The target is a response regulator from Methylobacterium, or possibly one domain of it. The site is a partly hydrophobic surface formed by two helices, with polar loops along one edge, and the binder is a helical minibinder of 63 residues. All structures and outcomes here are computed predictions, and none comes from an experiment.

Target sequence: MREAERIEILLAEDEPLARMAAAQALSAVGLEVIQASDATQALAILAERETVRVLVTDIVMPSGTVNGYQLAAMIAVRWPQIRILIVSGADRPQPGELPLGVGFLAKPWTGPDLADAVLALVERQNLRA

Starting binder sequence: MDFFDVLRKLAKKAKGSPRLANLVEALLDLVEAYEKGRLRGISYKRLSNLVKAVEKEVEEYAQ

Structure prediction before any mutation:
Amino acid sequence: MREAERIEILLAEDEPLARMAAAQALSAVGLEVIQASDATQALAILAERETVRVLVTDIVMPSGTVNGYQLAAMIAVRWPQIRILIVSGADRPQPGELPLGVGFLAKPWTGPDLADAVLALVERQNLRA
Amino acid sequence: MDFFDVLRKLAKKAKGSPRLANLVEALLDLVEAYEKGRLRGISYKRLSNLVKAVEKEVEEYAQ
């Protein structure tokens, strides 16, 4: 198709090894991954790039001011076209705490499970475009 | 708390940092959506705590 055939995923994860592992799993299925080490960096990337389709964010990012839950809420308001996958092992959202259409993946995850969850969000986005 | 007064002041202090400026602008949009009754799942307390946390970060940047 076009040179921009790859789907861009923004990955917000503050733990470097977890970030690398997630980025590798997503890249293995043909997704282009842009990495952010905290929510503030993720927001800065979104301000510069209109091509991001999915945010994958951990909830707990203790190195920053904003957790992934708060990041997801801000992005849902400011960039409503972006689909969001929340990854969590500790904090589970209460029913109704997140906008409809936000995906959730529990830790520990496998590479295939992460990739499948993201691809499912991309597929739903295409149906709604 | 008057979220908009706080955040407008923080926007001025954050002008030297594109990253903090983007954070403050995203938070302004969130607060606007909350005030208009367009958010679900965010309590006043959670929103207030977020505004305070961002205030602390911007103030540390600005000294």
């Amino acid at each position: 198709m076009r040179e921009a055939e790859r789907i861009e995923i923004l990955l917000a994860e503050d733990e470097p090894l977890a970030r690398m592992a997630a980025a590798q799993a997503l890249s293995a299925v043909g997704l282009e991954v842009i990495q952010a080490s905290d929510a503030t960096q993720a927001l800065a990337i979104l301000a510069e790039r209109e091509t991001v389709r999915v945010l994958v964010t951990d909830i707990v990012m203790p190195s920053g001011t904003v957790n992934g839950y708060q990041l997801a809420a801000m992005i849902a308001v400011r960039w409503p076209q972006i689909r969001i996958l929340i990854v969590s092992g500790a904090d589970r959202p209460q029913p109704g705490e997140l906008p409809l259409g936000v995906g959730f993946l529990a830790k520990p995850w496998t590479g295939p499970d992460l990739a499948d969850a993201v691809l499912a969000l991309v597929e739903r986005q295409n149906l709604r475009a | 708390m008057d979220f908009f007064d706080v955040l407008r002041k923080l926007a001025k202090k954050a002008k030297g940092s594109p990253r903090l400026a983007n954070l403050v602008e995203a938070l302004l949009d969130l607060v606007e959506a909350y005030e208009k009754g367009r958010l679900r799942g965010i309590s006043y307390k959670r929103l207030s705590n977020l505004v305070k946390a961002v205030e602390k970060e911007v103030e540390e940047y600005a000294q």

One target helix contributes Thr40, Leu43, Ala44 and Ala47 to the site, and the other Gln70, Ala73, Met74, Val77 and Arg78. The loops add Asp38, Gly64, Thr65 and Val66.

The starting binder lays Arg19, Leu23, Ala26, Leu30 and Ala33 of its second helix across the target's nonpolar residues, while Glu25 and Asp29 form salt bridges with target Arg78. On its third helix, Arg46 pairs with target Glu97, Leu50 rests on target Gln70 and Met74, and Glu57 hydrogen-bonds to target Thr65. Each design is built on and compared with the reference, meaning the best binder so far, initially this one. Substitutions always refer to the binder.

The first design, A26K/A53I, is much less likely to bind, by the model, and cannot be placed reliably on the target. In the reference, binder Ala26 sits against target Leu43 and Met74, and Ala53 grazes target Thr65. A long, charged lysine probably fits that nonpolar patch poorly, though the bulkier isoleucine may share the blame.

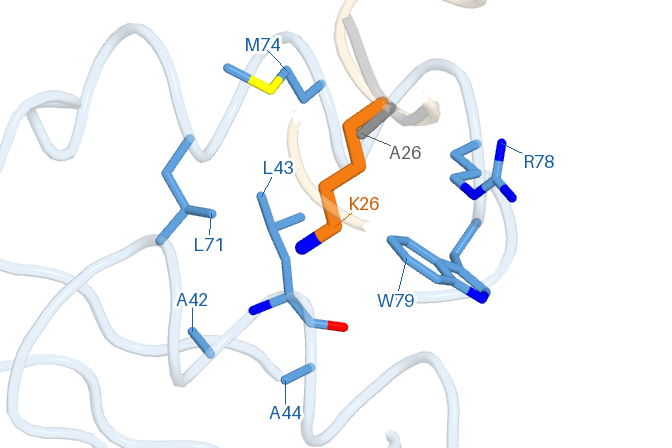
A26K laid onto the earlier pose near target Leu43, Met74 and Arg78, with the old side chain gray, the new one orange and target residues blue. The close-ups each come from a single predicted structure, whose polar contacts are dashed; some don't hold up in repeat predictions, and the text doesn't count them.

L39E lowers the modelled likelihood of binding. Binder Leu39, in a loop, only brushes target Val77, and the glutamate brushes both Val77 and Pro99. The contacts explain little, but a charge with no partner beside nonpolar groups may be costly.

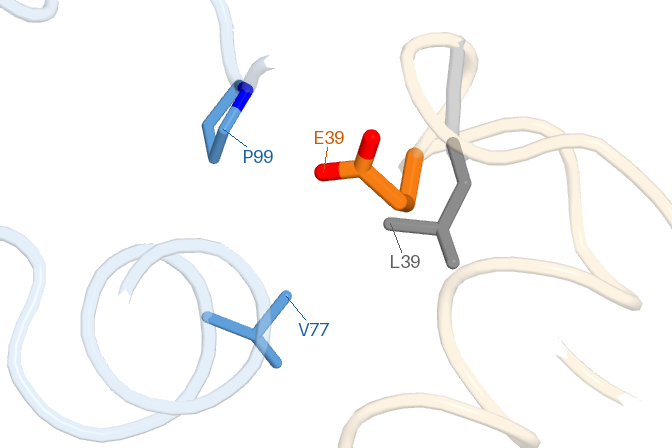
L39E with target Val77 and Pro99.

With L50T, the model finds binding more likely. Leucine lies against target Gln70 and Met74, whereas the shorter threonine keeps only Gln70. Further along the helix, binder Ala53 gains a backbone hydrogen bond to target Thr65 and a contact with Val66, and binder Lys56 settles against Thr65. Less bulk seems to let the third helix sit closer to the target's loop. This design becomes the reference.

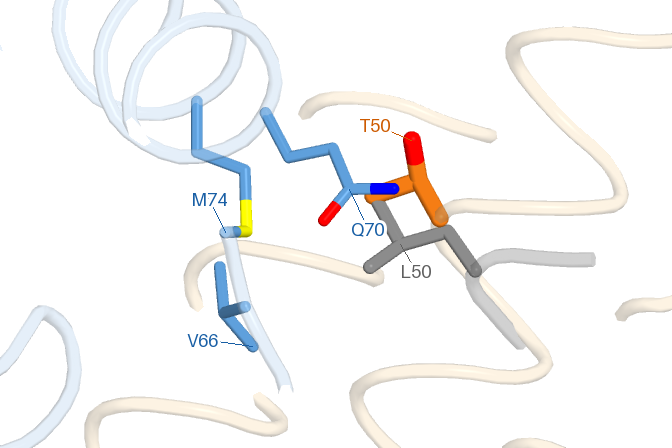
L50T with target Val66, Gln70 and Met74.

E57Y makes predicted binding far less likely. Although it lies near the like charge of target Asp38, binder Glu57 hydrogen-bonds to target Thr40 and to Thr65, including its backbone. Tyrosine merely leans on Thr65. Binder Arg46 gains a contact with target Glu97, but Ala53 and Lys56 lose their hold on the loop. The carboxylate appears to anchor this end of the helix.

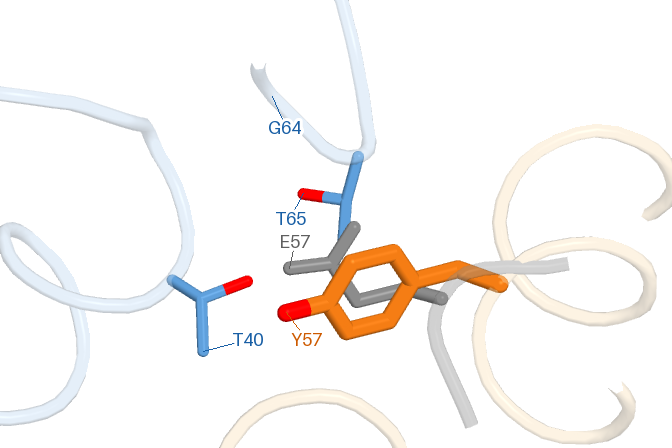
E57Y with target Thr40, Gly64 and Thr65.

For E25D/A26E/D29S/E60D, binding is much less likely by the model, which finds no convincing arrangement. The substitutions shorten or remove both acids that pair with target Arg78, put a charge where binder Ala26 meets target Leu43 and Met74, and trim a glutamate that skims target Thr65. The first three are all plausible causes and cannot be separated.

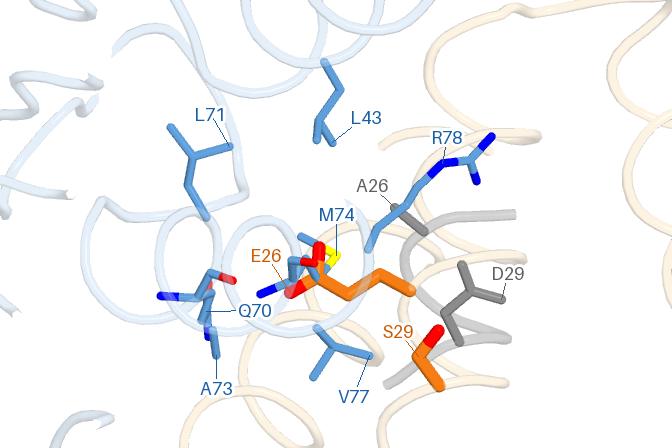
A26E and D29S laid onto the earlier pose near target Leu43, Met74, Val77 and Arg78.

R19E/K56A is more likely to bind, according to the model. In the current reference, binder Arg19 forms a salt bridge with target Asp38 and lies on Thr40, while the glutamate rests on target Ala44 instead. Binder Ala56 keeps the lysine's contact with target Thr65. The contacts do not show which substitution helps, but that salt bridge seems dispensable. Both are carried forward.

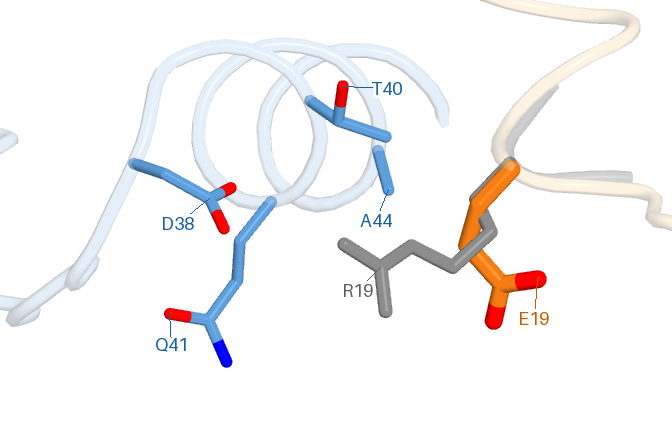
R19E with target Asp38, Thr40, Gln41 and Ala44.

N22A/Y61K raises the predicted likelihood of binding. Binder Asn22 gives up a hydrogen bond to the backbone of target Leu43, leaving an alanine in light contact with Leu43, Ala44 and Ala47. Binder Tyr61 has no lasting contact, but the lysine forms a salt bridge with target Asp38. This may ease the repulsion between Asp38 and binder Glu57, although neither substitution is tested alone. The pair joins the reference.

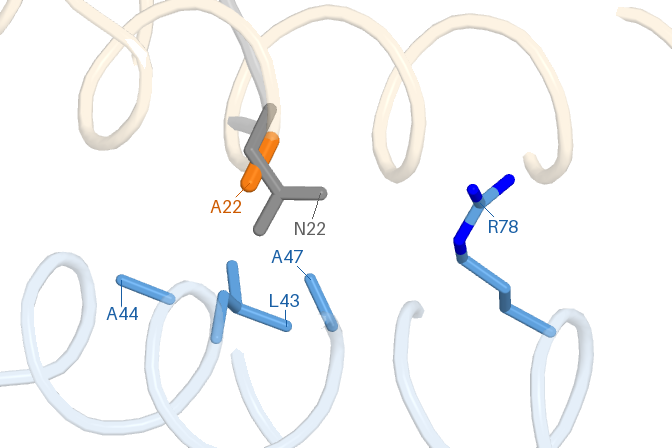
N22A with target Leu43, Ala44, Ala47 and Arg78.

The model rates A22Y/L30V/A33L/A53H far less likely to bind and gives it no dependable position. Three binder alanines grow: Ala22 beside target Leu43, Ala33 on target Val77, and Ala53 against target Thr65 and Val66. Binder Leu30, which covers target Ala73 and Met74, shrinks. Crowding where the helices approach the target closely is a reasonable guess.

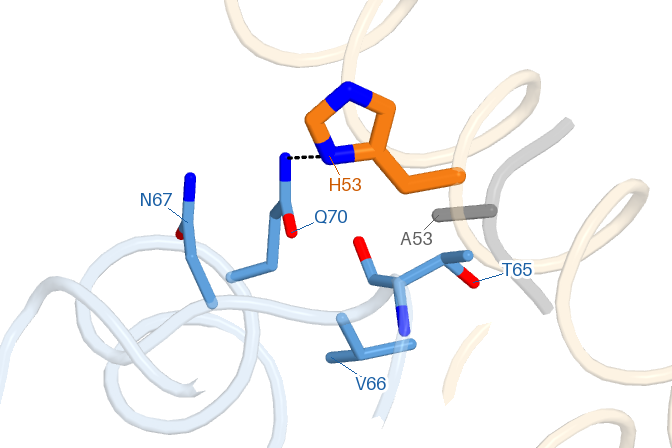
A53H with target Thr65, Val66, Asn67 and Gln70.

Predicted binding becomes much less likely with L30Y/E57L. Binder Tyr30 still reaches target Ala73 and Met74, but Leu57 only skims target Thr40, Thr65 and Val66, and Ala56 loses its contact with Thr65. A leucine side chain cannot make the glutamate's hydrogen bonds. The result echoes E57Y, though the tyrosine at position 30 may contribute.

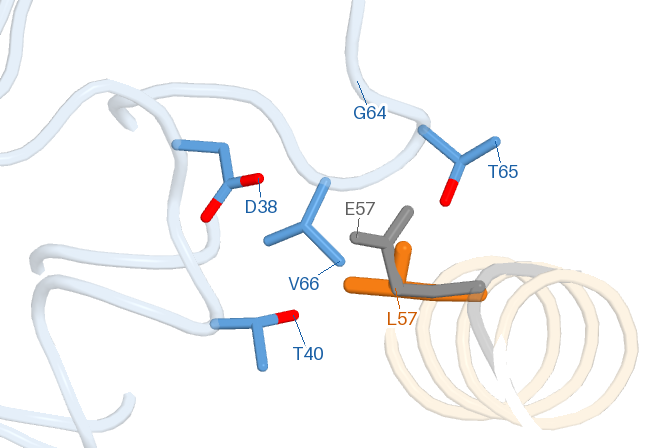
E57L with target Asp38, Thr40, Gly64, Thr65 and Val66.

L27R leaves the binder far less likely to bind in the model, with no trustworthy placement. Binder Leu27 has only a glancing contact with target Met74, which hardly explains so large an effect. It may help hold the binder's own helices together, a job that suits a charged arginine poorly.

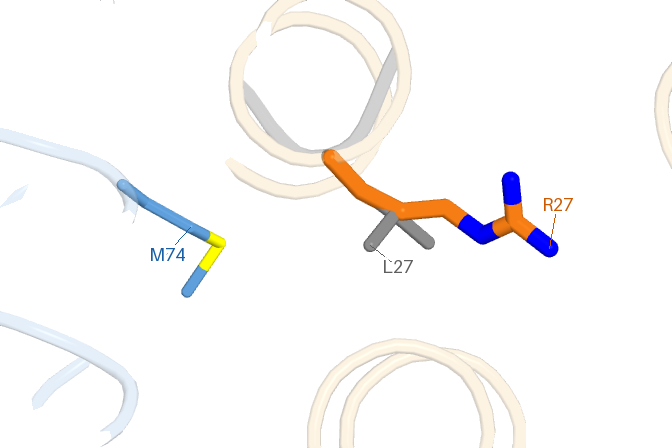
L27R with target Met74.

E19R/L27F/L30G/V54R is much less likely to bind by the model, and its position on the target is unresolved. Besides restoring arginine at position 19, it alters three binder residues that touch target Met74. Leu27 becomes aromatic, Leu30 loses its side chain, and Val54 becomes long and charged. Disruption of this nonpolar cluster is the likelier cause, since earlier designs accommodate Arg19.

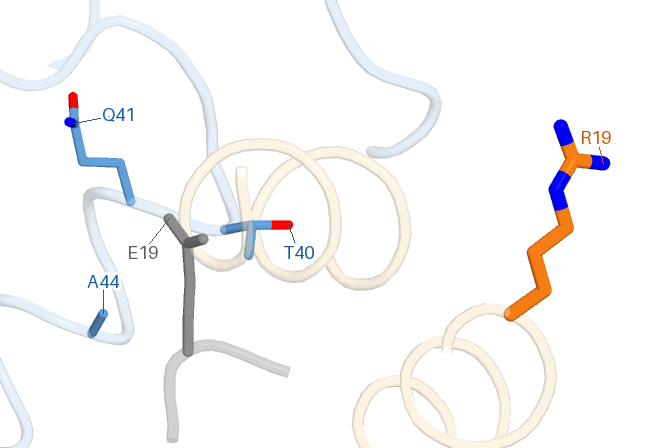
E19R laid onto the earlier pose near target Thr40, Gln41 and Ala44.

E19Q/A26S is about as likely to bind as the reference, by the model. Binder Gln19 stays on target Ala44. Ser26 keeps the alanine's contacts with target Leu43 and Met74 and adds a hydrogen bond to target Arg78. The backbone of binder Ala22 also bonds to Arg78, but binder Leu23 loses touch with Leu43. Position 26 seems to accept a polar group if it is small. The reference is unchanged.

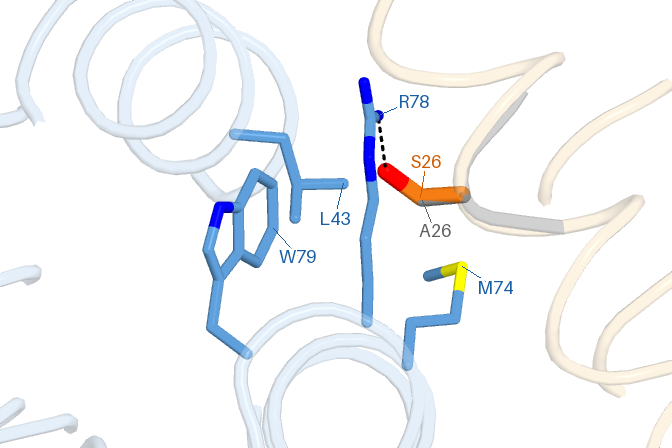
A26S with target Leu43, Met74, Arg78 and Trp79.

With L30F/L39V, the computed likelihood of binding drops. Binder Phe30 adds target Val77 to its contacts with Ala73 and Met74, and Val39 brushes Val77 as the leucine does. Binder Ala22 moves against target Leu43 and Ala44, yet Leu23 loses target Leu43, Ala26 loses target Met74, and Ala53 loses its hydrogen bond to target Thr65. The larger ring may tilt the binder, gaining contact locally at a cost elsewhere.

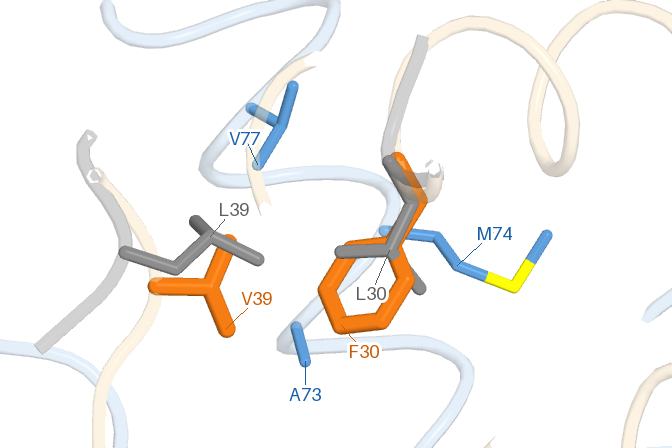
L30F and L39V with target Ala73, Met74 and Val77.

By the model, L30Y/A33F/L39V/N49F is far less likely to bind, and no clear complex emerges. Aromatic rings replace binder Leu30 over target Ala73 and Met74, Ala33 on target Val77, and Asn49 near target Gln70, while Leu39 shortens. Tyr30 and Val39 each appear in designs that still sit on the target, so the two phenylalanines or the combined bulk are suspects.

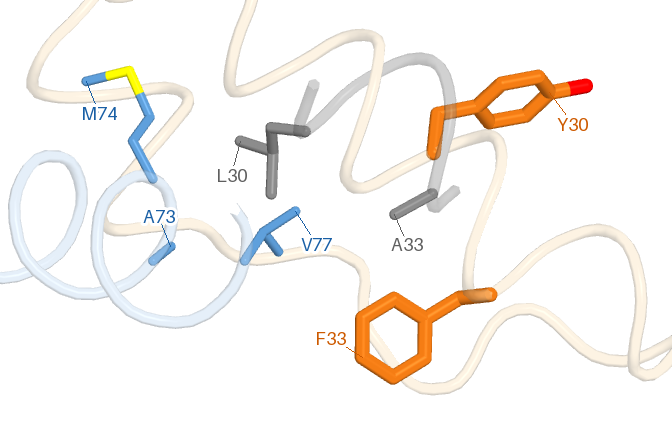
L30Y and A33F laid onto the earlier pose near target Ala73, Met74 and Val77.

L27M/D29Q/L30I/A56I sharply reduces the modelled likelihood of binding and yields no reliable placement. It reshapes two binder leucines beside target Met74, removes one of the charges paired with target Arg78, and puts a branched side chain against target Thr65. Each substitution looks mild, but together they disturb three parts of the interface, and none can be singled out.

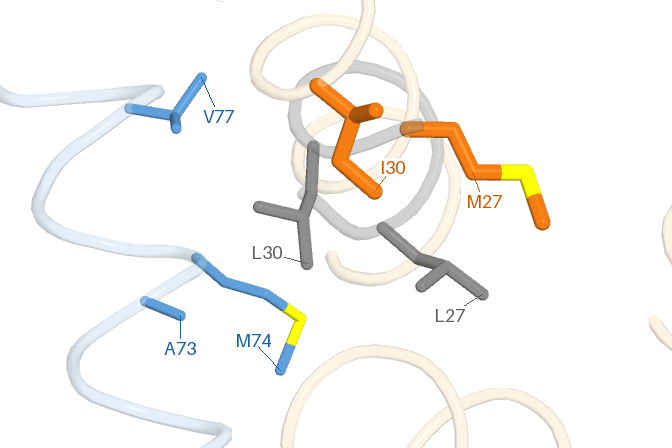
L27M and L30I laid onto the earlier pose near target Ala73, Met74 and Val77.

M1S/E32N/I42M/N49G comes out more likely to bind in the model. Binder positions 1 and 32 make no sustained target contact before or after. Met42, unlike the isoleucine, just reaches target Ala73, and Gly49 stays in faint contact with target Gln70. These small differences do not explain the gain, which may arise within the binder itself. All four enter the reference.

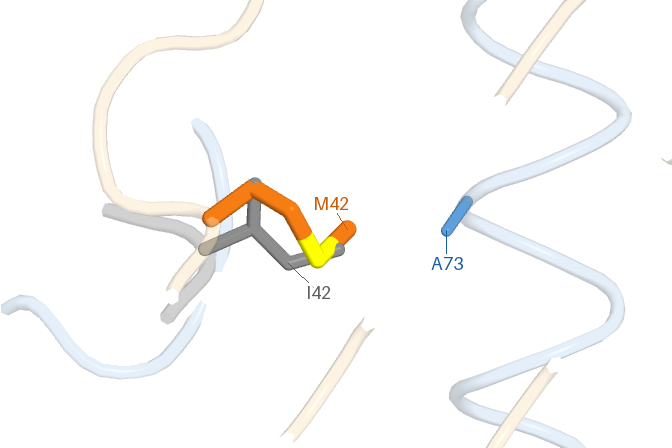
I42M with target Ala73.

E19D leaves the predicted likelihood of binding essentially unchanged. The shorter aspartate rests on target Ala44 just as the glutamate does. Together with the earlier glutamine, this suggests some freedom in length and charge at binder position 19. The reference keeps Glu19.

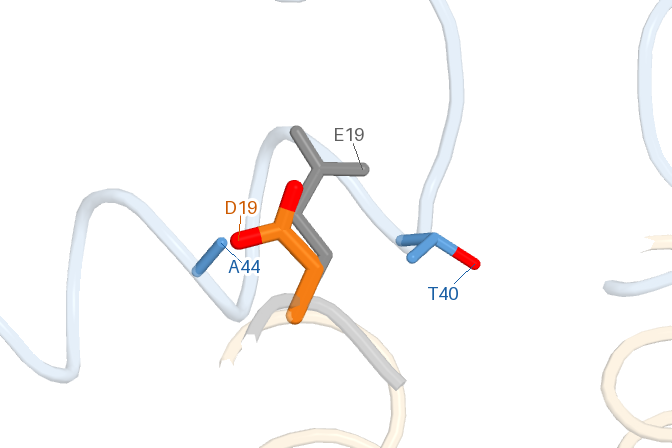
E19D with target Thr40 and Ala44.

The model sees no real difference in the likelihood of binding for A33S/K36A/G41N/E60M. Binder Ser33 preserves the contact with target Val77, and position 36 stays clear of the target. Binder Asn41 grazes target Gly96, while position 60 trades a light touch on target Thr65 for equally light ones on Ser63 and Gly64. Such peripheral contacts seem to add little, and the substitutions are not kept.

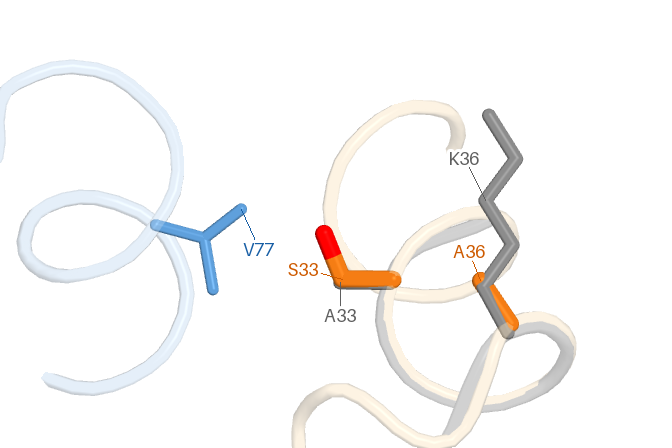
A33S and K36A with target Val77.

The best design overall therefore carries M1S/R19E/N22A/E32N/I42M/N49G/L50T/K56A/Y61K. By the model, it is far more likely to bind than the starting binder, and its interface is predicted with confidence.

Final binder sequence: SDFFDVLRKLAKKAKGSPELAALVEALLDLVNAYEKGRLRGMSYKRLSGTVKAVEAEVEEKAQ

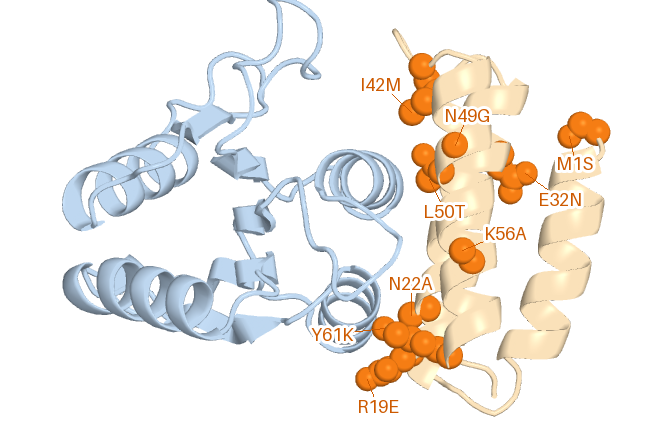
The whole final complex, with the target pale blue, the binder pale orange and the side chains that differ from the start as orange spheres.

Against this target, the predictions favor a close-fitting nonpolar center with polar anchors on either side. Binder Leu23, Ala26, Leu30, Ala33 and Val54 cover target Leu43, Ala73, Met74 and Val77, with Leu27 just behind. Positions 26 and 33 appear to need small side chains, alanine or serine. Leucine remains the choice at 27 and 30, although the alternatives at 30 are only tested alongside other substitutions.

On one side, the favored designs keep binder Glu25 and Asp29 paired with target Arg78. On the other, threonine at position 50 is preferred to leucine, apparently letting Ala53 and Ala56 lie against the target's Thr65 and Val66 loop. Binder Glu57 hydrogen-bonds to target Thr40 and Thr65, with Lys61 nearby to pair with target Asp38. Position 19 accepts glutamate, aspartate or glutamine.

The predictions argue against arginine at binder position 27, glutamate at 39, and tyrosine or leucine in place of Glu57. Less directly, they also disfavor charged or bulky side chains where the binder's alanines meet the target.